Substitutions in a nanobody against a Penicillium DUF427 domain-containing protein

The target was a DUF427 domain-containing protein from Penicillium, possibly one domain of it: MPRALAKIGNRIIAETATWKIVEHNVYFPRSAIIDDSILQGSDQSTFCSWKGYASYWHLKVDGRTLENAAWYYRDPYDAAADIKDHVAFYKDSVQIIQES

The starting nanobody, numbered sequentially rather than by an antibody scheme, was: QVQLVESGGGLVQAGGSLRLSCAVSGRTSSTNSAGWFRQAPGKEREFVATILIADGFALYADSVKGRFTISRDTAKNMVFLQMNSLKIEDTALYYCAVRVNVPGSISRQPAAYDYWGQGTQVTVSS

This is the structural model for those sequences.
């Protein structure tokens, strides 16, 4: 019964029974994204000293584009290897729900 | 070009309310989203709230959810921020900003916004 959900409005965009928590962010396995067509590549990149370089997605949902609303680590450093290709969302843009 | 004028700032006790207004003039038909950002002394400008003008879809910084409401009046070209349950930490210079020629896109990032007001000061006292 444990699951994590990501929602925009009434639309569930990610759902998983297994997730990681790093620095208070829920990291969804890449396979948890329900519809890959919502993901639009972004040119934004940021650096974390122990995780490596983050890449970003815009989220295209219901005729709207929420810019740079999700991030992931394609090639994380060893300390963050367990979140490789996991997707995290900004809570300002995406509602995150954890159920036990 | 687009011009923005904020009003409604002031001094208020913690727990109180204020309503900020942003009057948008000039080439307003190209305005697709509007937002409120704030800057406290010694800090970077941070996102507060943003709204798509066409349909009213809004995003809020996590720190203001449930307390602040962004709205717009498209007929009057006005954008508002209703601020309730104000905290000392809300003390800042509040800026209105608009984004033009990007229909359907909404962003939390200041760099996405094309035109900015001069700001209105909100000071919350204990």
């Amino acid at each position: 019964m444990p699951r994590a959900l990501a929602k925009i409005g009434n639309r569930i965009i990610a759902e998983t029974a297994t997730w990681k928590i790093v620095e208070h962010n829920v990291y969804f396995p890449r396979s948890a994204i329900i519809d890959d067509s919502i993901l639009q590549g972004s040119d934004q990149s940021t650096f974390c000293s122990w995780k490596g370089y983050a890449s970003y997605w815009h989220l295209k949902v219901d005729g709207r584009t929420l810019e740079n609303a999700a991030w992931y680590y394609r090639d994380p450093y060893d300390a963050a290897a367990d979140i490789k290709d996991h997707v995290a969302f900004y809570k300002d843009s995406v509602q995150i729900i954890q159920e036990s | 070009q687009v011009q923005l004028v904020e009003s409604g700032g002031g001094l208020v006790q913690a727990g109180g309310s204020l309503r900020l207004s942003c009057a948008v003039s000039g080439r307003t038909s190209s305005t697709n989203s509007a937002g409120w950002f704030r800057q406290a002394p010694g800090k970077e400008r941070e996102f507060v709230a943003t709204i798509l003008i066409a349909d009213g879809f809004a995003l809020y910084a996590d720190s203001v959810k449930g307390r602040f409401t962004i709205s717009r009046d498209t007929a009057k070209n006005m954008v508002f921020l209703q601020m309730n349950s104000l905290k000392i930490e809300d003390t800042a210079l509040y800026y209105c900003a608009v984004r033009v020629n990007v229909p359907g896109s909404i962003s939390r990032q200041p760099a996405a916004y094309d035109y900015w007001g001069q700001g209105t000061q909100v000071t919350v006292s204990s």

All structures and outcomes here were computed predictions, not laboratory measurements.

Round 1 altered the binder by R108K. Arg108, in CDR3, had hydrogen-bonded to the backbone of target Asn68 and rested against target Tyr90 and Asp92. The predicted grip was greatly loosened, and no reliable binding mode emerged. Lysine kept the charge, so the starting design may have depended on arginine's reach or its broad hydrogen-bonding tip.

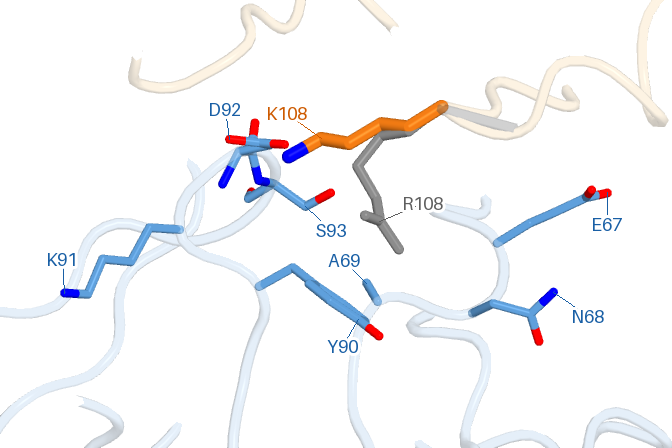
R108K laid onto the earlier pose near target Asn68, Tyr90 and Asp92, with the old side chain gray, the new one orange and target residues blue. These views use one predicted model apiece and draw its polar contacts as dashes; some don't hold up in repeat predictions, and the text doesn't count them.

Round 2 made I106N in CDR3, where Ile106 had formed backbone-to-backbone hydrogen bonds with target Thr65 and Glu67 and leaned on Leu66 between them. Modelled with the target, the variant seemed a far weaker binder. Its placement was uncertain. Asparagine offered the same backbone groups, which suggested that the hydrophobic side chain helped hold this pairing together.

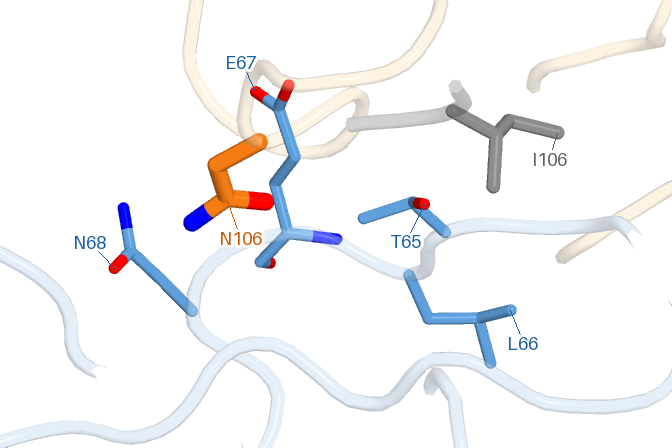
I106N superimposed on the earlier pose beside target Thr65, Leu66 and Glu67.

Round 3 combined I106F with S107R, replacing that isoleucine and the neighboring serine, which had lain against target Glu67. All told, the variant was predicted to bind much more weakly. No dependable complex formed. A bulky ring or a long arginine may have crowded the paired backbones, despite arginine's charge suiting glutamate.

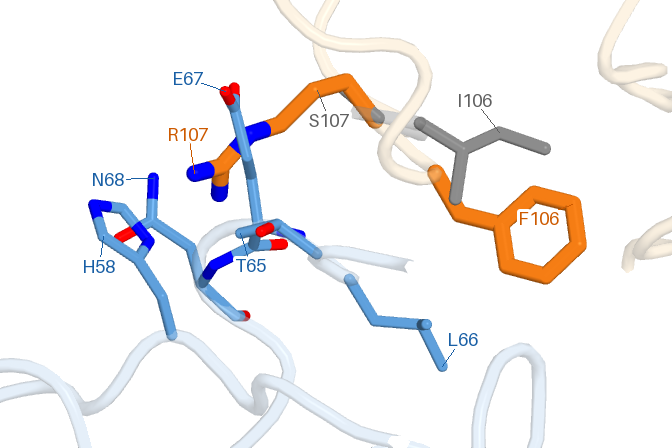
I106F and S107R overlaid on the earlier pose near target Leu66 and Glu67.

Round 4 introduced F57L, S105N and S107R. Phe57, in CDR2, had pressed against target Arg64, while in CDR3 Ser105 had grazed target Thr65 and Glu67 and Ser107 had touched Glu67. With these substitutions, the modelled binder gripped far worse. It found no settled position. S107R had now featured in two losses, but never alone, and removing the aromatic ring was an equally plausible cause.

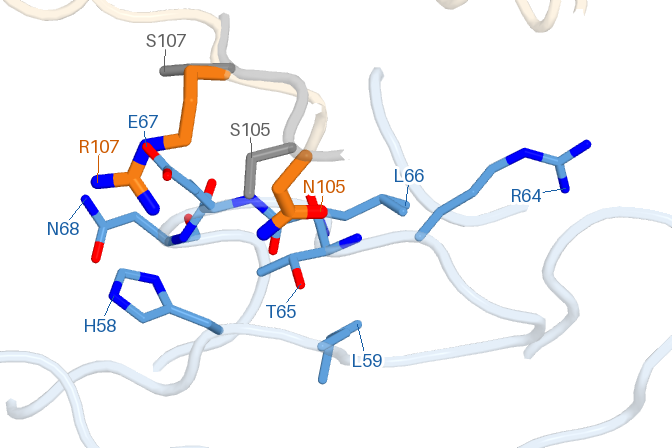
S105N and S107R placed on the earlier pose near target Thr65 and Glu67.

Round 5 brought V100L, V102A and A111K into CDR3. Val102 had only brushed target Glu67, and Val100 and Ala111 had made no lasting contact. With all three made, binding was expected to be much worse. No trustworthy arrangement appeared. The contacts did not explain this, though a change in loop shape was possible.

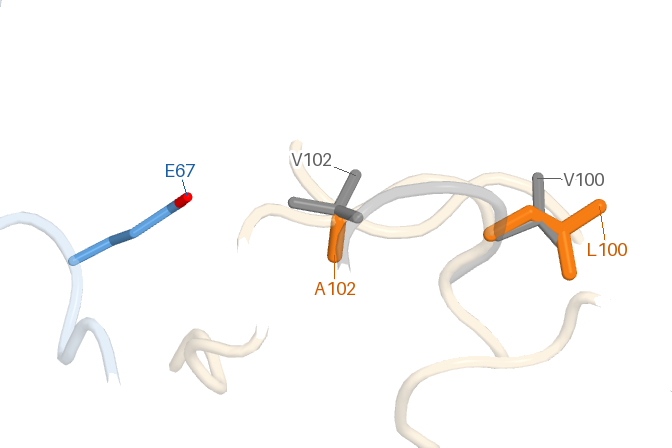
V100L and V102A mapped onto the earlier pose, with target Glu67.

Round 6 made L59Y in CDR2, where Leu59 had rested on target Ser93. Against the target, the variant was predicted to perform worse than the incumbent, the best design so far. Tyr59 lay against target Asp92 instead, and the binder's framework Phe47 lost its own contact with that aspartate. The larger ring apparently displaced a useful neighbor.

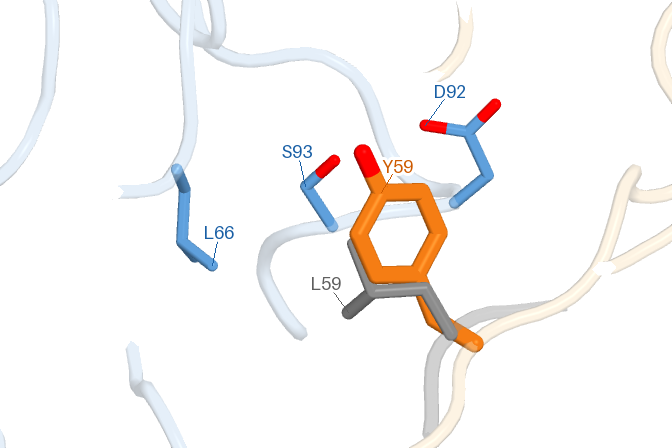
L59Y with target Leu66, Asp92 and Ser93.

Round 7 altered the binder by D55L and S107Q. Asp55, in CDR2, had formed a salt bridge with target Arg64, and Ser107 had touched target Glu67. The computed grip was sharply loosened, leaving the binding mode unresolved. Leucine could not pair with a positive charge, although the longer glutamine might also have contributed.

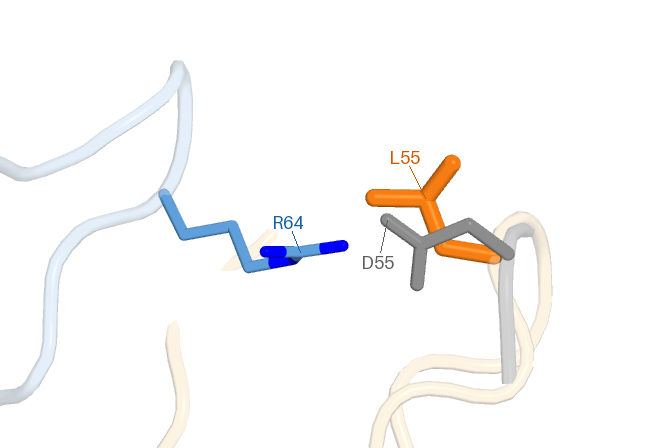
D55L laid onto the earlier pose beside target Arg64.

Round 8 made D55N alone, changing the same partner of target Arg64. In the modelled complex, this variant seemed a far weaker binder. It could not be placed reliably. Since asparagine has nearly the shape of aspartate, the negative charge was probably what mattered.

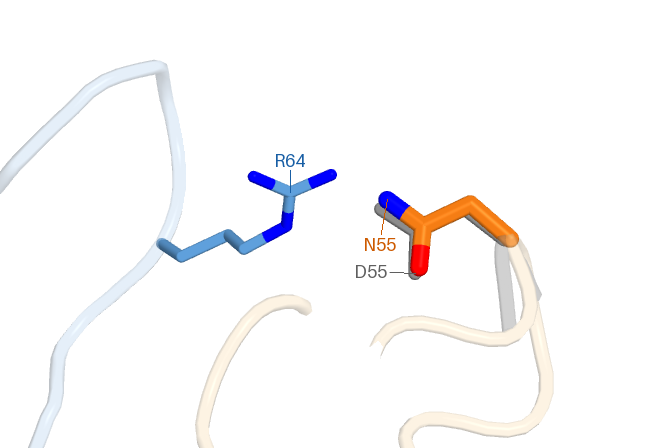
D55N superimposed on the earlier pose beside target Arg64.

Round 9 made F57Q, exchanging the CDR2 ring that had lain on target Arg64. Overall, the variant was predicted to bind much more weakly. No convincing complex was found. An aromatic face can engage arginine through cation–π attraction and broad surface contact, which a flexible amide would poorly reproduce.

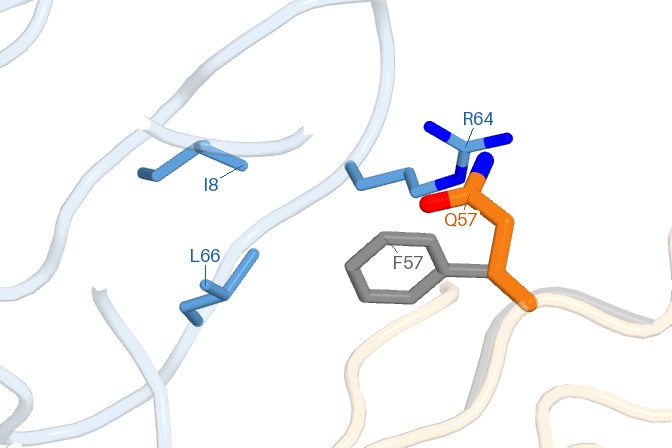
F57Q overlaid on the earlier pose near target Ile8, Arg64 and Leu66.

Round 10 replaced the same neighbor of target Arg64 through F57P. With proline, the modelled binder gripped far worse. Its orientation was undetermined. Proline removed the aromatic surface and may also have distorted the backbone near binder Asp55.

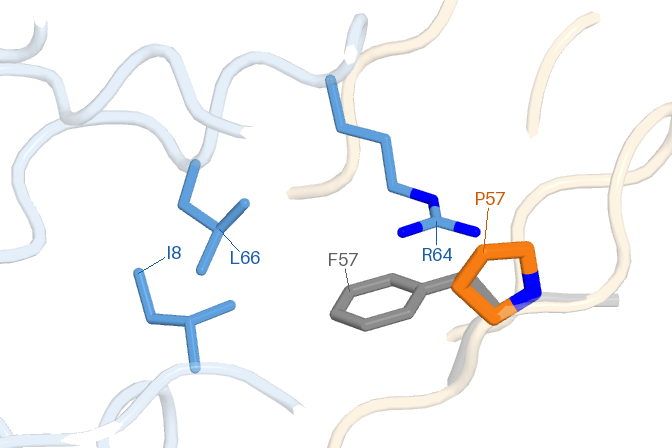
F57P placed on the earlier pose near target Ile8, Arg64 and Leu66.

Round 11 made L52S in CDR2, where Leu52 had also packed against target Arg64. With this change made, binding was expected to be much worse. No firm binding mode resulted. Small, polar serine probably left a gap in the nonpolar support around the arginine.

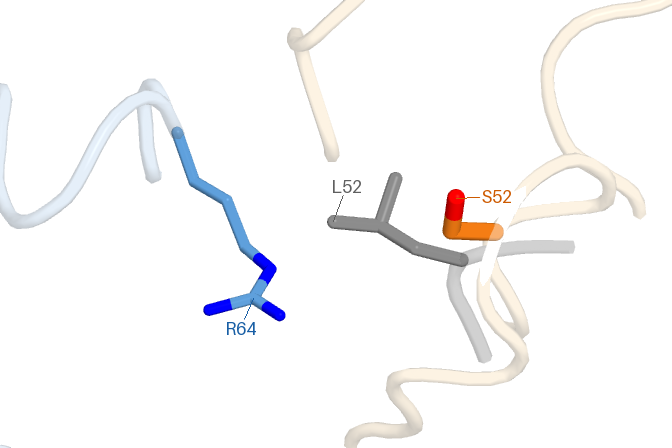
L52S with target Arg64.

Round 12 combined F57Y, L59K and S107T, whose original residues had touched target Arg64, Ser93 and Glu67, respectively. Against the target, the variant fell far below the incumbent in predicted binding. Its position was unreliable. The charge added by lysine was the most drastic change, but tyrosine's hydroxyl or threonine's branch could also have fitted poorly.

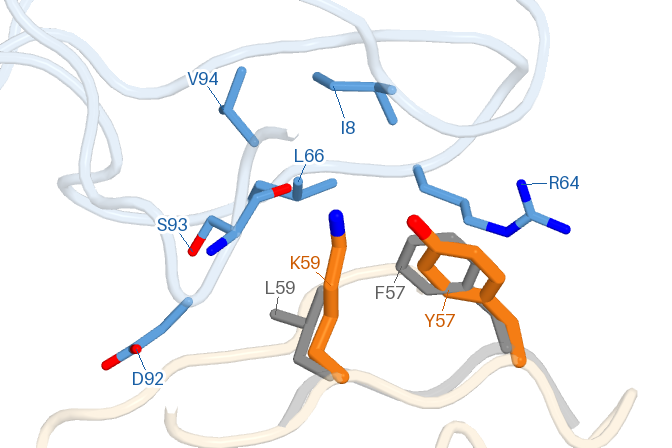
F57Y and L59K mapped onto the earlier pose near target Arg64, Asp92 and Ser93.

Round 13 altered CDR3 by S105Y, S107L and R108K. The serines had bordered target Glu67, and Arg108 had engaged target Asn68, Tyr90 and Asp92. The predicted grip was greatly loosened, with no credible complex. R108K had already weakened this design by itself, so little could be concluded about the two larger side chains.

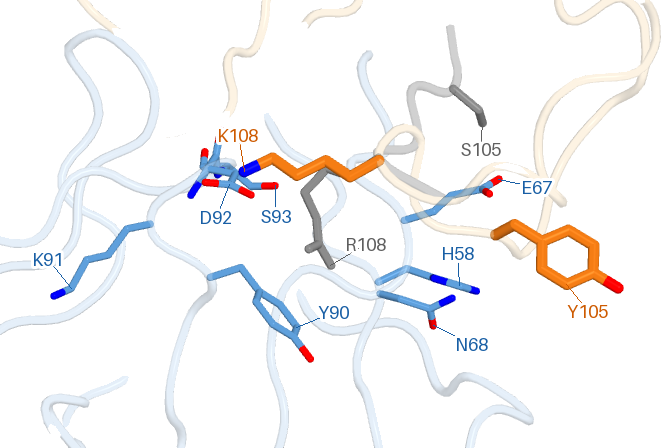
S105Y and R108K laid onto the earlier pose near target Glu67, Asn68, Tyr90 and Asp92.

Round 14 made Q109F in CDR3, where Gln109 had hydrogen-bonded to target Gln44 and Asn68. Modelled with the target, the variant seemed a stronger binder, and it became the incumbent. Phe109 settled against target Asn68 and Tyr90. Binder Ser105 took over from Ser107 in packing on target Glu67, and binder Arg108 lost its hydrogen bond to the target's Asn68 backbone. Burying an aromatic surface evidently outweighed these losses, perhaps because exposed hydrogen bonds gain little over bonds to water.

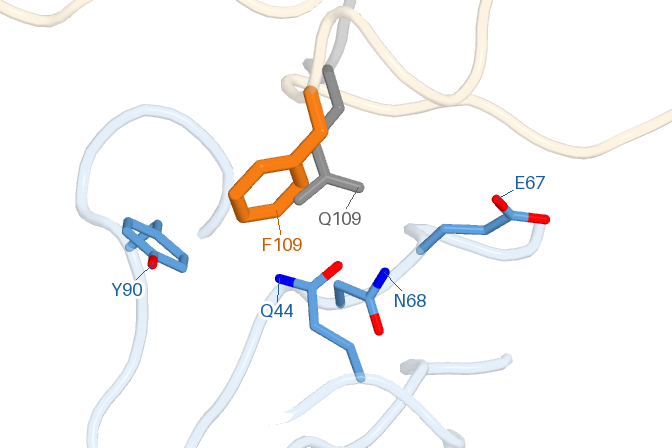
Q109F with target Gln44, Asn68 and Tyr90.

Round 15 added G104Y and R108S to this incumbent's CDR3. Gly104 had made a backbone-to-backbone hydrogen bond with target Thr65, while Arg108 lay against target Tyr90 and Asp92 and now formed a salt bridge with the latter. All told, the variant was predicted to bind far more weakly. No dependable placement was found. Serine gave up both charge and reach, and tyrosine may have been too bulky, but their effects could not be separated.

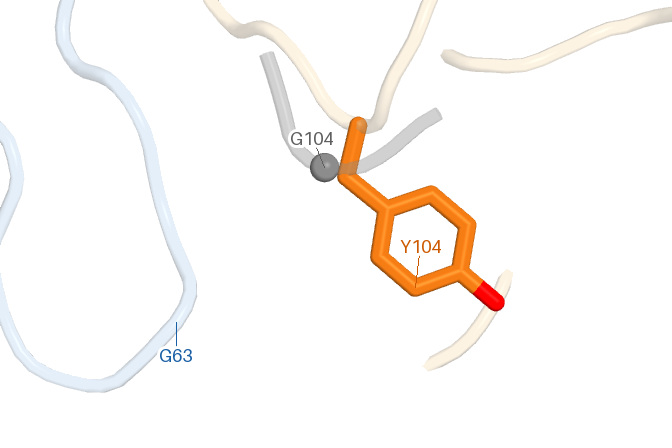
G104Y superimposed on the earlier pose near target Gly63.

Round 16 paired S105V with R108K. In the incumbent, Ser105 had touched target Glu67, and Arg108 had engaged target Tyr90 and Asp92. With these substitutions, the modelled binder gripped better, and both were carried forward. Val105 covered target Thr65 as well as Glu67, and Lys108 kept the packing and the salt bridge. The backbone of binder framework residue Asp62 gained a hydrogen bond to target Asp92, and binder Ser107 returned to target Glu67.

Valine's branched side chain suits an extended backbone and may have steadied the loop, though it was not tested alone. Lysine was tolerated here, unlike in round 1, possibly because Phe109 and Val105 supplied support and the hydrogen bond from position 108 to target Asn68 was already gone.

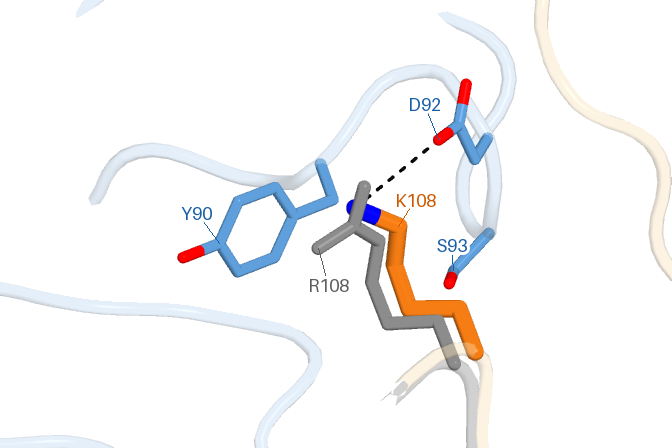
R108K with target Tyr90, Asp92 and Ser93.

Round 17 made G104N, at the CDR3 glycine paired with the backbone of target Thr65. With this change made, the binder was expected to bind about equally well, and the incumbent stayed. Asn104 kept the hydrogen bond and added no contact, as suited a position that apparently worked through its backbone.

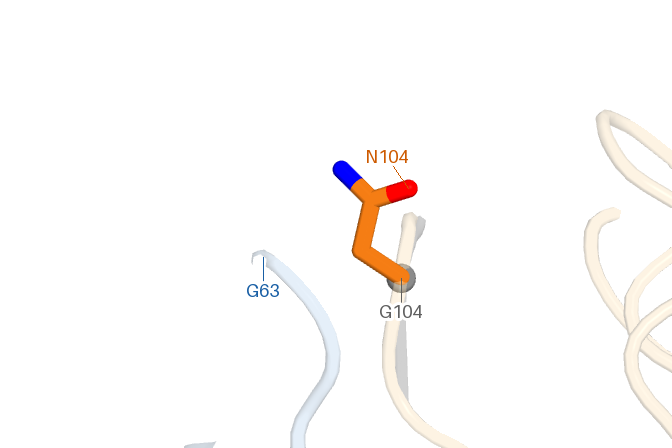
G104N with target Gly63.

Round 18 combined P103K, G104N and A111K in CDR3. Pro103 and Ala111 had lacked persistent target contacts, and Gly104 had bonded to target Thr65. Against the target, the variant was predicted to outperform the incumbent, and all three substitutions were kept. Lys103 made no steady contact, Asn104 preserved the backbone bond, and Lys111 hydrogen-bonded to target Gln44, the partner relinquished in round 14. That bond was a plausible source of the gain, but replacing proline may also have helped. A111K had accompanied a large loss in round 5, so it could not be credited alone.

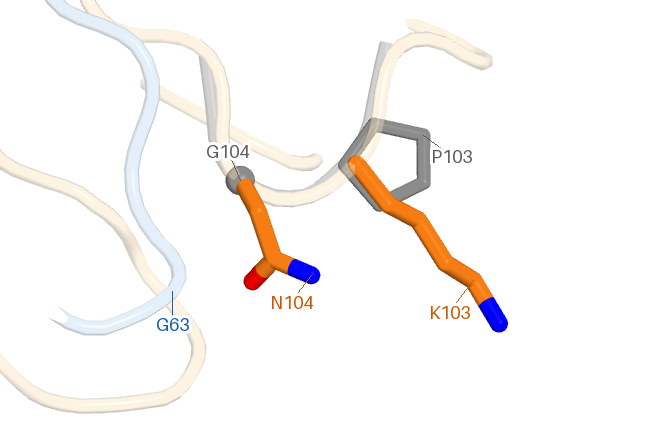
P103K and G104N with target Gly63.

The best design overall carried P103K, G104N, S105V, R108K, Q109F and A111K, had a confidently modelled interface, and was predicted to bind far better than the starting nanobody: QVQLVESGGGLVQAGGSLRLSCAVSGRTSSTNSAGWFRQAPGKEREFVATILIADGFALYADSVKGRFTISRDTAKNMVFLQMNSLKIEDTALYYCAVRVNVKNVISKFPKAYDYWGQGTQVTVSS

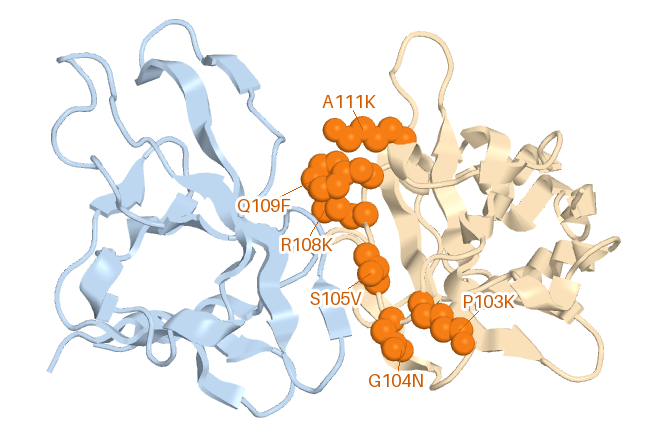
The whole final complex, with the target pale blue, the binder pale orange and side chains that differ from the start as orange spheres.

The predictions favored a binder that surrounded target Arg64 with a negative charge at position 55, a hydrophobic leucine at 52 and a phenylalanine at 57. They also favored CDR3 backbone pairing with target Thr65 and Glu67, with glycine or asparagine at 104, valine at 105, and isoleucine at 106 against target Leu66. Binder Arg99 maintained a salt bridge to target Glu67, though it was never varied.

Around target Asn68, Tyr90 and Asp92, the preferred binder residues were an aromatic ring at 109 and a long, positive side chain at 108, with lysine succeeding only alongside Phe109 and Val105. Binder Lys111 reached target Gln44, binder Leu59 rested on target Ser93, and framework Phe47, Asp62 and Lys65 held target Lys91 and Asp92. The predictions argued against neutralizing binder Asp55, making positions 52, 57 or 106 polar, or putting tyrosine at 59. Serine remained the safest choice at 107, although its larger replacements were tested only in combinations.